Biochemist: The target is a flavodoxin domain-containing protein from Tindallia: MEKKENKRVVVLYKSFYGSTKQYAEWIVEETDGDCFELDKIKAEELQKYDVIVFGGGLYAAGINGMKTFQEIYDQIKEKRIIICAVGLSPVVEKVIHEVMEANVTAEMKGKVNFFLLRGAYDHQKQKFIHKMMMKALAAKIKSKKEEDRTEEDRGILECIQHPVNFMNKESIRPILDSIH

The starting design is a 63-residue minibinder: SDNLSEEEIKEVLRKEYKKAIKNGQPRLARFLKFLISDDNGDLSDEEKQKLVRMALQMLYRGQ

Here is the predicted structure of the unmutated complex.
Amino acid sequence: MEKKENKRVVVLYKSFYGSTKQYAEWIVEETDGDCFELDKIKAEELQKYDVIVFGGGLYAAGINGMKTFQEIYDQIKEKRIIICAVGLSPVVEKVIHEVMEANVTAEMKGKVNFFLLRGAYDHQKQKFIHKMMMKALAAKIKSKKEEDRTEEDRGILECIQHPVNFMNKESIRPILDSIH
Amino acid sequence: SDNLSEEEIKEVLRKEYKKAIKNGQPRLARFLKFLISDDNGDLSDEEKQKLVRMALQMLYRGQ
Repeated sequence: MEKKENKRVVVLYKSFYGSTKQYAEWIVEETDGDCFELDKIKAEELQKYDVIVFGGGLYAAGINGMKTFQEIYDQIKEKRIIICAVGLSPVVEKVIHEVMEANVTAEMKGKVNFFLLRGAYDHQKQKFIHKMMMKALAAKIKSKKEEDRTEEDRGILECIQHPVNFMNKESIRPILDSIH
Repeated sequence: SDNLSEEEIKEVLRKEYKKAIKNGQPRLARFLKFLISDDNGDLSDEEKQKLVRMALQMLYRGQ
């Protein structure tokens, strides 16, 4: 009988509310792990864990909390590290590659596991300026012939018209498999 | 409220573009320039689509 090692798992997240926190909670439930806001834990406290999961939402500057995570990376880089980005794009190889290139350093690429997850979006709850950005983007998309529009183009038009929720608990399955 | 014309929206975004430049926010500035510009002939189709995908990743907040 092969002896099963118990992996001590911690999930760090930046967003206190929303999709990223929900995914962190689902992972904690499945791994019997601990969960902390990234800003509320020191690298020294992370030394007792075997697996460190960091989850952040995507935005213009990259993965939310990545700068803070980078500050502690050298102290934890020998651990098993999993990074999850939460966004609205479909989870396909091209998108995964683009998000990794924009957010994961060359040093990290060979050492970390990276996963893209889908969140939720409610246009009416966004700040005024973000609403204006999306309206301008929609105008650009609508200037295209309908046959030339991509799935991302159509997804943007849909997000403006009604709330969307692409969250899926089963999306954490590959992350869980990567841990065990 | 949210009944601004396309040109009124672009004027709002031009002000945000100037702020992004002043604040040293090059990714945001590049995205805003894309939204404001009528002619993106300098950009390949792939570059344009990358900017569209970035919007899906850029405007997700607090979710």

Where do they meet?

Structural biologist: Binder helices 1 and 2 lie against a largely hydrophobic target helix bearing F128, M132, M133 and L137. Helix 3 reaches target L88, S89 and the acidic E98 and E152, then ends in a short tail. All structures and binding outcomes here are computed, not measured.

Biochemist: Binder Q57, in helix 3, packs on target L58 and hydrogen-bonds to S89. Could Q57L boost predicted affinity?

Structural biologist: No, binding likely stays level, so the baseline, our best design so far, stands. Leucine touches target L58, A61 and V99, perhaps making up in packing for the lost hydrogen bond.

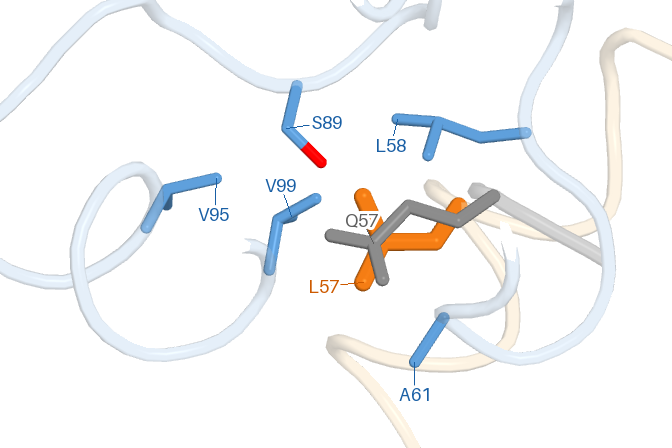
Q57L near target L58, A61, S89 and V99, with the old side chain gray, the new one orange and target residues blue. Only one of the repeated predictions is pictured each time, with dashes for its possible hydrogen bonds; the text goes by what most predictions agree on, which may be fewer bonds.

Biochemist: Binder L59, in the tail, only grazes target Q126. Suppose someone swaps in L59F. Would that be an upgrade?

Structural biologist: Yes, a predicted upgrade, and the new baseline. Phenylalanine packs against target S19, V86, G119 and A120, and its backbone hydrogen-bonds to that of target L58. The ring seems to anchor the tail in a pocket that leucine leaves unused. Binder R27 also switches its hydrogen bond from the backbone of target A102 to that of A60.

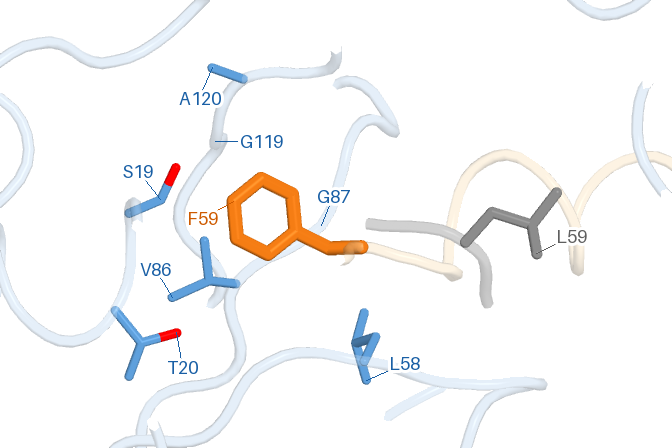
L59F among target S19, V86, G119 and A120, with the old binder laid onto the new pose.

Biochemist: Binder G62, further along the tail, brushes target Y17. Does G62P improve recognition?

Structural biologist: No, predicted recognition is about the same, and we keep glycine. Proline restricts the backbone but only skims target Y17 and K125, probably adding too little surface to matter.

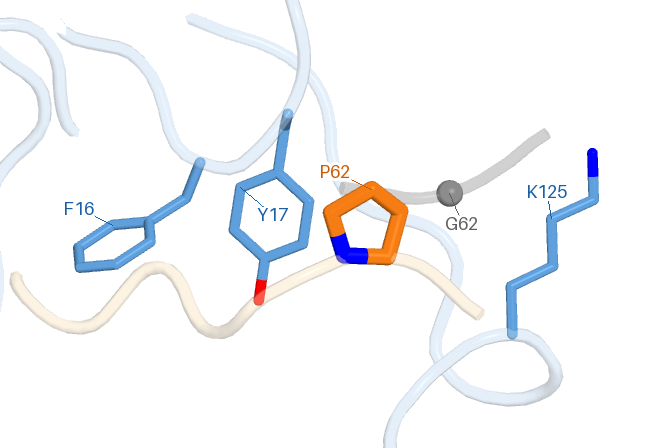
G62P near target Y17 and K125, with the old binder laid onto the new pose.

Biochemist: Binder L13 packs on target M132 and M133, A55 lightly touches M134, L137 and I156, and R61 rests on Y17. How do L13M, A55F and R61M together change binding?

Structural biologist: They erode predicted binding and are dropped. Binder M13 keeps the same partners, F55 packs on target M133, M134 and L137, and M61 moves to target Y59. The ring at 55 may crowd the helices, but the contacts single out no culprit.

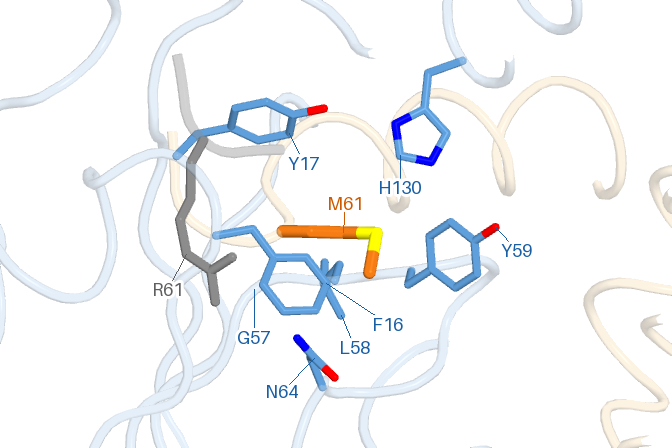
R61M near target Y17 and Y59, with the old binder laid onto the new pose.

Biochemist: So binder R61 still rests on target Y17. Does R61P make a weaker binder?

Structural biologist: No, predicted binding is essentially unchanged, as is the baseline. Proline only grazes target S15 and Y17, suggesting that the arginine's packing contributes little.

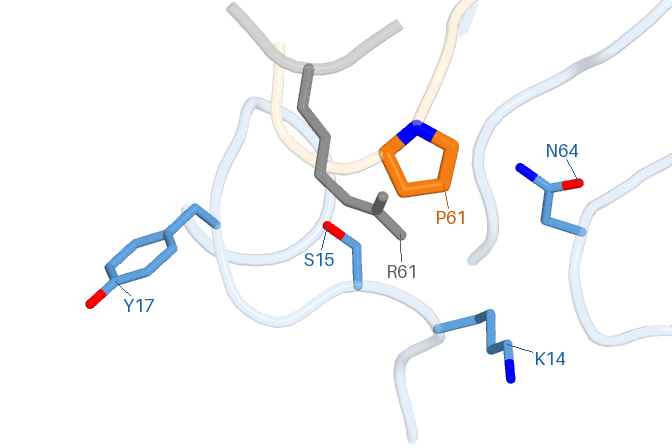
R61P near target S15 and Y17, with the old binder laid onto the new pose.

Biochemist: Binder S37, in a loop, makes a backbone hydrogen bond to target K140. Binder Y60 packs on target Y59, and R61 on Y17. S37V, Y60P and R61P: good idea or bad?

Structural biologist: Good idea, predicted affinity rises, and all three join the baseline. Binder V37 keeps the backbone bond, P60 packs on target H130, and P61 has little contact. Consecutive prolines may hold the tail in a shape that suits binder F59. That offers a reason, though R61P alone is neutral and the other edits aren't separated. The gain comes despite binder D2 losing its salt bridge to target K131.

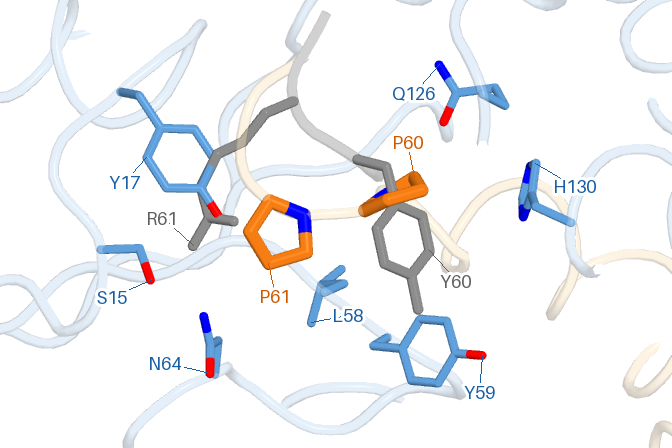
Y60P and R61P near target Y17, Y59, N64 and H130.

Biochemist: Binder E16 packs on target I129, L56 packs on L88, S89 and I156, and G62 brushes Y17. Could E16L, L56M and G62S boost predicted affinity?

Structural biologist: No, they likely reduce it, so we leave them out. Binder M56 keeps leucine's contacts and S62 packs on target Y17, but L16 hardly reaches I129. Binder A55 loses target M134 and F59 loses G119, so helix 3 and the tail may sit less snugly. Which edit does that is unclear.

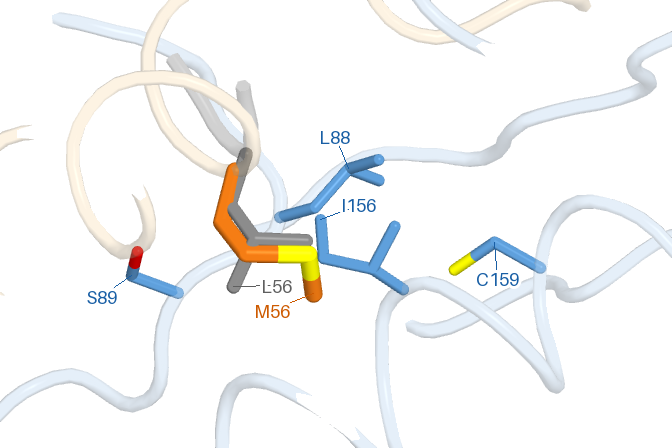
L56M beside target L88, S89 and I156.

Biochemist: Binder V12 packs on target F128, L28 skims target Y59, A60 and M133, and F34 packs on K140 and hydrogen-bonds to it through the backbone. Would swapping in V12A, L28T and F34Y be an upgrade?

Structural biologist: No, a predicted downgrade, and the baseline stays. Binder Y34 keeps both interactions, while A12 only grazes target F128 and I129, and T28 only grazes A60. Shrinking two hydrophobic side chains plausibly loosens the fit, although the edits aren't separated.

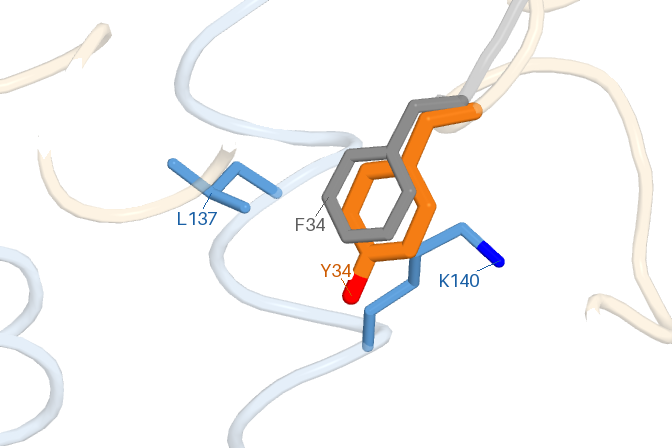
F34Y beside target L137 and K140.

Biochemist: Binder R53, in helix 3, forms salt bridges with target E98 and E152 but sits near the positive K94. Does R53L improve recognition?

Structural biologist: No, predicted recognition worsens, so arginine stays. Leucine packs on target V95 but cannot form either salt bridge, and binder Q49 loses its hydrogen bond to target D153. Pairing with the acids apparently outweighs any repulsion from the lysine.

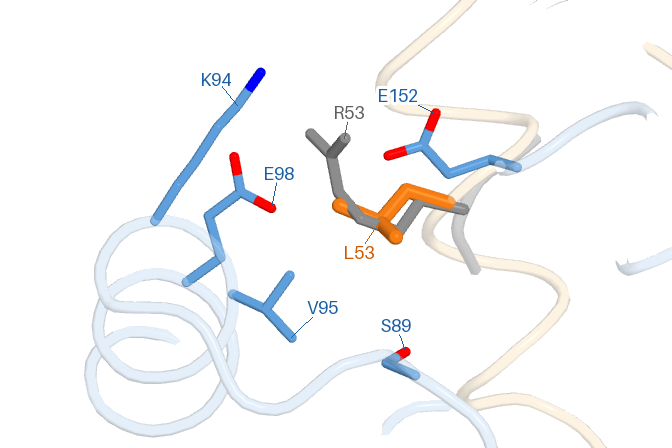
R53L among target K94, V95, E98 and E152.

Biochemist: Binder M58, at the start of the tail, packs on target Y59, A60 and M133. How does M58R change binding?

Structural biologist: It erodes predicted binding and isn't kept. Arginine packs on target Y59 and L88 and hydrogen-bonds to the backbones of V86 and A120. However, binder Q57 and F59 lose backbone bonds to target A60 and L58, respectively. Tucking a charge beside the phenylalanine's pocket may cost more than the new bonds repay.

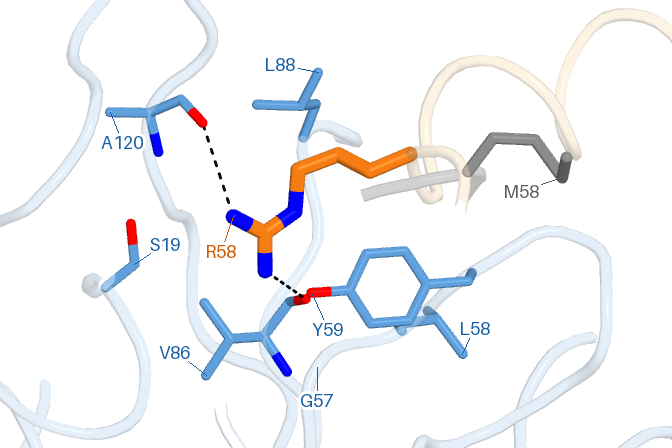
M58R among target Y59, V86, L88 and A120.

Biochemist: Binder R27 hydrogen-bonds to the backbone of target A60, A55 packs on M134 and I156, and L56 packs on L88, S89 and I156, with a backbone bond to L88. Do R27A, A55M and L56V make a weaker binder?

Structural biologist: Yes, far weaker in the prediction, and they are discarded. Binder A27 makes no lasting contact, V56 loses target L88 entirely, and M55 packs on M133, M134 and L137. Binder F59 also loses target G87 and G119. Lost anchors and extra bulk at 55 could all contribute.

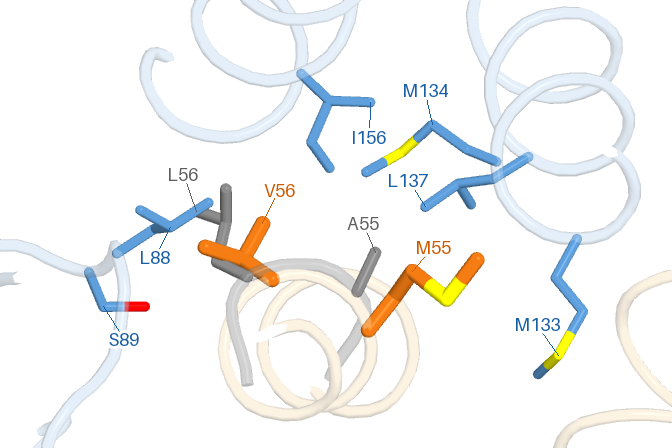
L56V and A55M near target L88, S89, M133, M134, L137 and I156.

Biochemist: Binder E16 packs on target I129, while in helix 2, L32 packs on M133 and L35 on M133, A136 and L137. E16I, L32F and L35H: good idea or bad?

Structural biologist: Bad idea, predicted binding drops sharply, and the baseline holds. No reliable bound arrangement emerges, so there are no new contacts to read. Polar histidine and bulky phenylalanine may suit this hydrophobic face poorly, but I can't apportion the blame.

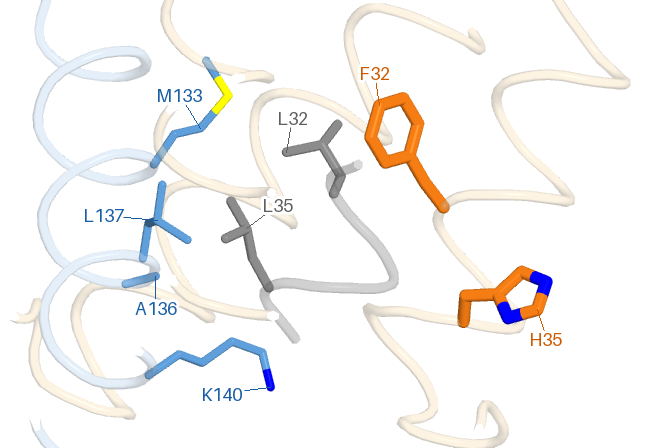
L35H and L32F near target M133, A136 and L137, with the variant laid onto the earlier design's pose.

Biochemist: Binder L13, in helix 1, lies on target M132 and M133. Could L13K boost predicted affinity?

Structural biologist: No, it likely reduces binding greatly, so leucine stays. This edit alone leaves the binder without a dependable placement. Lysine would presumably bury a charge against two methionines, which offer nothing to neutralize it.

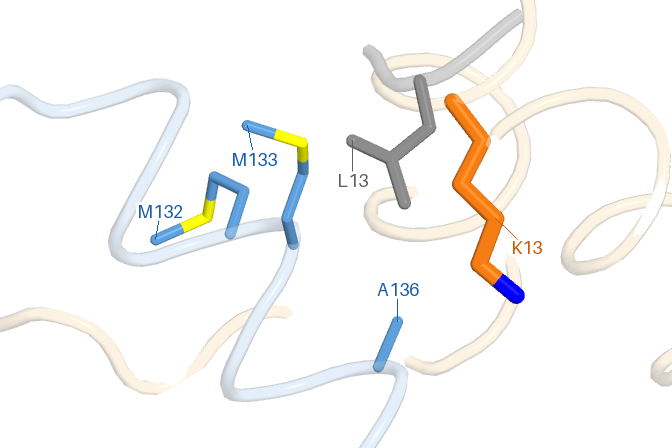
L13K near target M132, M133 and A136, with the variant laid onto the earlier design's pose.

Biochemist: Binder A55 packs on target M134 and I156, Q57 packs on target L58 with backbone bonds to Y59 and A60, and G62 brushes Y17. Suppose we swap in A55G, Q57L and G62P. An upgrade?

Structural biologist: Yes, a predicted upgrade, and this candidate becomes the baseline. Binder L57 packs on target L58, A61 and V99, with backbone bonds to A60 and A61, and P62 packs on Y17. Binder G55 makes little contact, but F31 and V52 now reach target L137, and V52 also reaches I141. Glycine may let the helices settle closer, consistent with larger residues at 55 appearing only in poorer candidates. Still, Q57L and G62P, each neutral on an earlier baseline, may help in this setting.

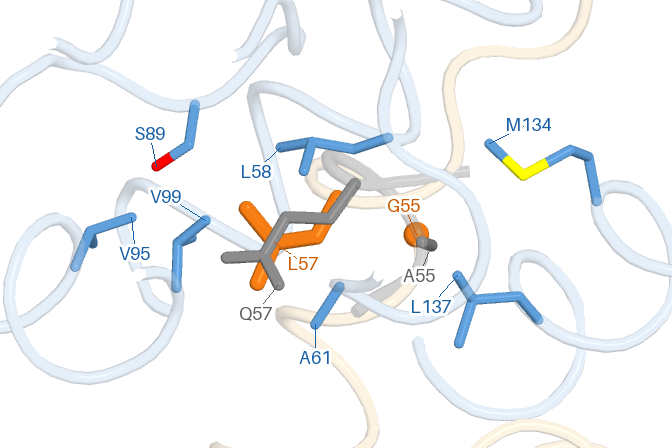
Q57L and A55G near target L58, A61, V99, M134 and L137.

Biochemist: Binder L35 packs on target M133, A136 and L137, P62 rests on Y17, and Q63 skims K125 and Q126. Do L35A, P62I and Q63M improve recognition?

Structural biologist: No, predicted recognition worsens, and none is kept. Binder I62 still packs on target Y17 and M63 finds no steady partner. Binder A35 only grazes target A136 and K140, while V52 loses L137 and I141. I suspect the gap left by leucine, though that edit isn't isolated.

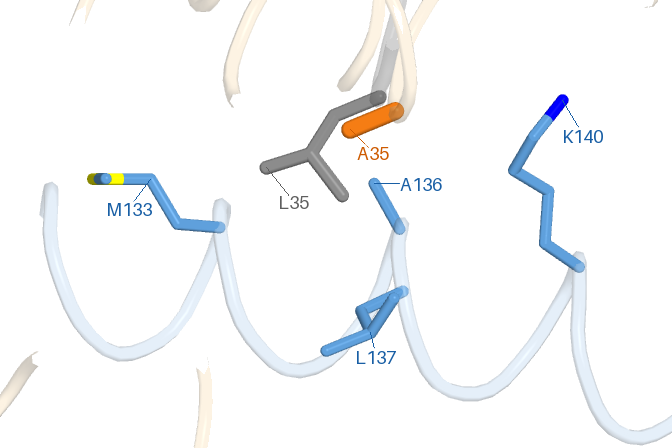
L35A beside target M133, A136, L137 and K140.

Biochemist: Binder L4, in the opening loop, packs on target F128. How does L4F change binding?

Structural biologist: It leaves predicted binding about as is, so the baseline stands. The ring adds target M132, but binder D2 loses its backbone bond to target K135, and the two changes may cancel.

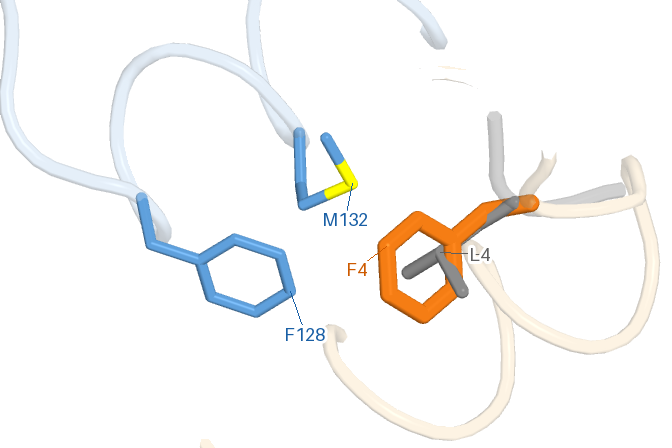
L4F beside target F128 and M132.

Biochemist: Binder L13 packs on target M132 and M133, D38 grazes K140, and R53 pairs with E98 and E152. Do L13M, D38F and R53D make a weaker binder?

Structural biologist: Yes, predicted to be much weaker, so they are dropped. Binder D53 loses the salt bridges and faces like charges on target E152 and D153. Binder M13 has no steady contact, and F38 remains marginal. Charge reversal is a likely cause, given the decline with R53L, but lost packing at 13 may add to it.

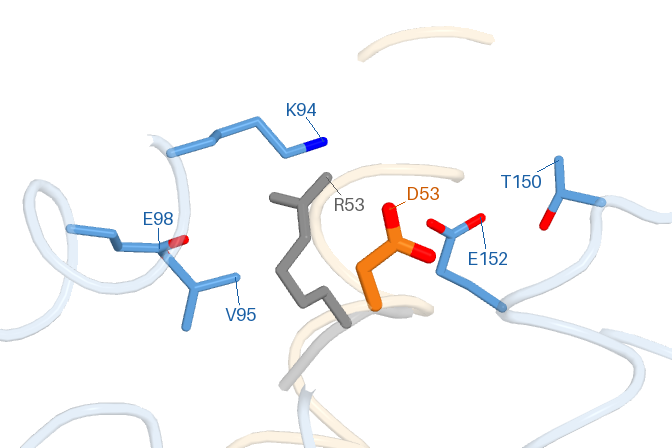
R53D among target K94, E98, T150 and E152.

Biochemist: Binder V37 makes a backbone hydrogen bond to target K140. V37A: good idea or bad?

Structural biologist: Neither, really. Predicted binding holds steady, and we keep valine. Alanine makes the same backbone bond, so the side chain probably matters little.

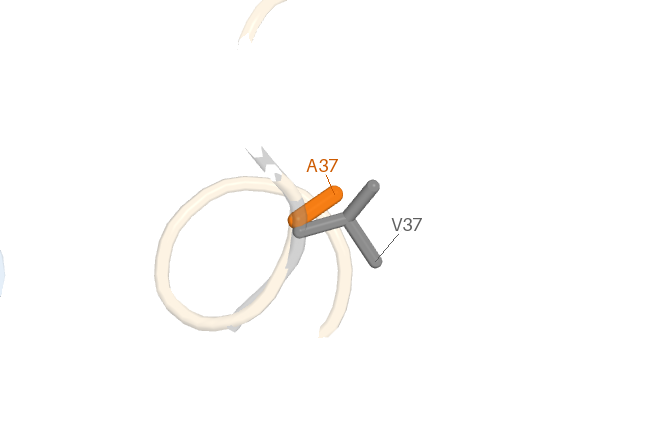
V37A, with no target residue close enough to be drawn.

Biochemist: Which design comes out best overall?

Structural biologist: The one carrying S37V, A55G, Q57L, L59F, Y60P, R61P and G62P. It is predicted to bind far better than the start, with a confidently modelled interface: SDNLSEEEIKEVLRKEYKKAIKNGQPRLARFLKFLIVDDNGDLSDEEKQKLVRMGLLMFPPPQ

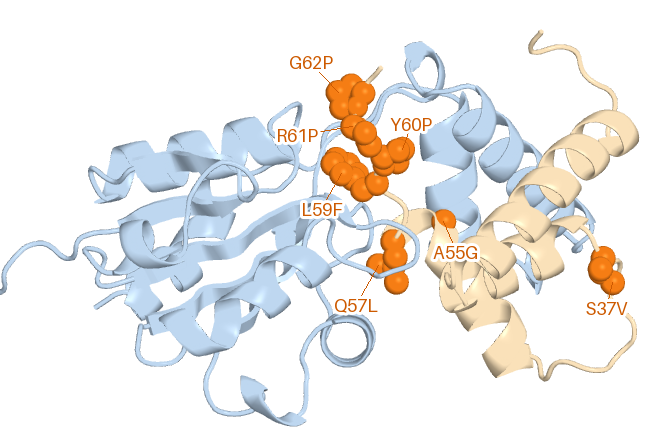
The final complex, with the target pale blue, the binder pale orange and side chains that differ from the start as orange spheres.

Biochemist: What does this target want from a binder?

Structural biologist: The predictions favor hydrophobic side chains against the target helix from F128 to L137, notably leucine at binder 13 and probably at 32 and 35. They favor arginine at 53 for target E98 and E152, and phenylalanine at 59 for the pocket by target S19, V86 and A120, with methionine beside it at 58.

With less certainty, because these edits come in groups, they favor glycine at 55, leucine at 56 and 57, arginine at 27 and a proline-rich tail. Binder positions 4 and 37 tolerate the hydrophobic swaps tried. The predictions argue against a positive charge at 13 or 58 and against losing it at 53, and probably against adding bulk at 55 or shrinking the side chains that cover the target helix.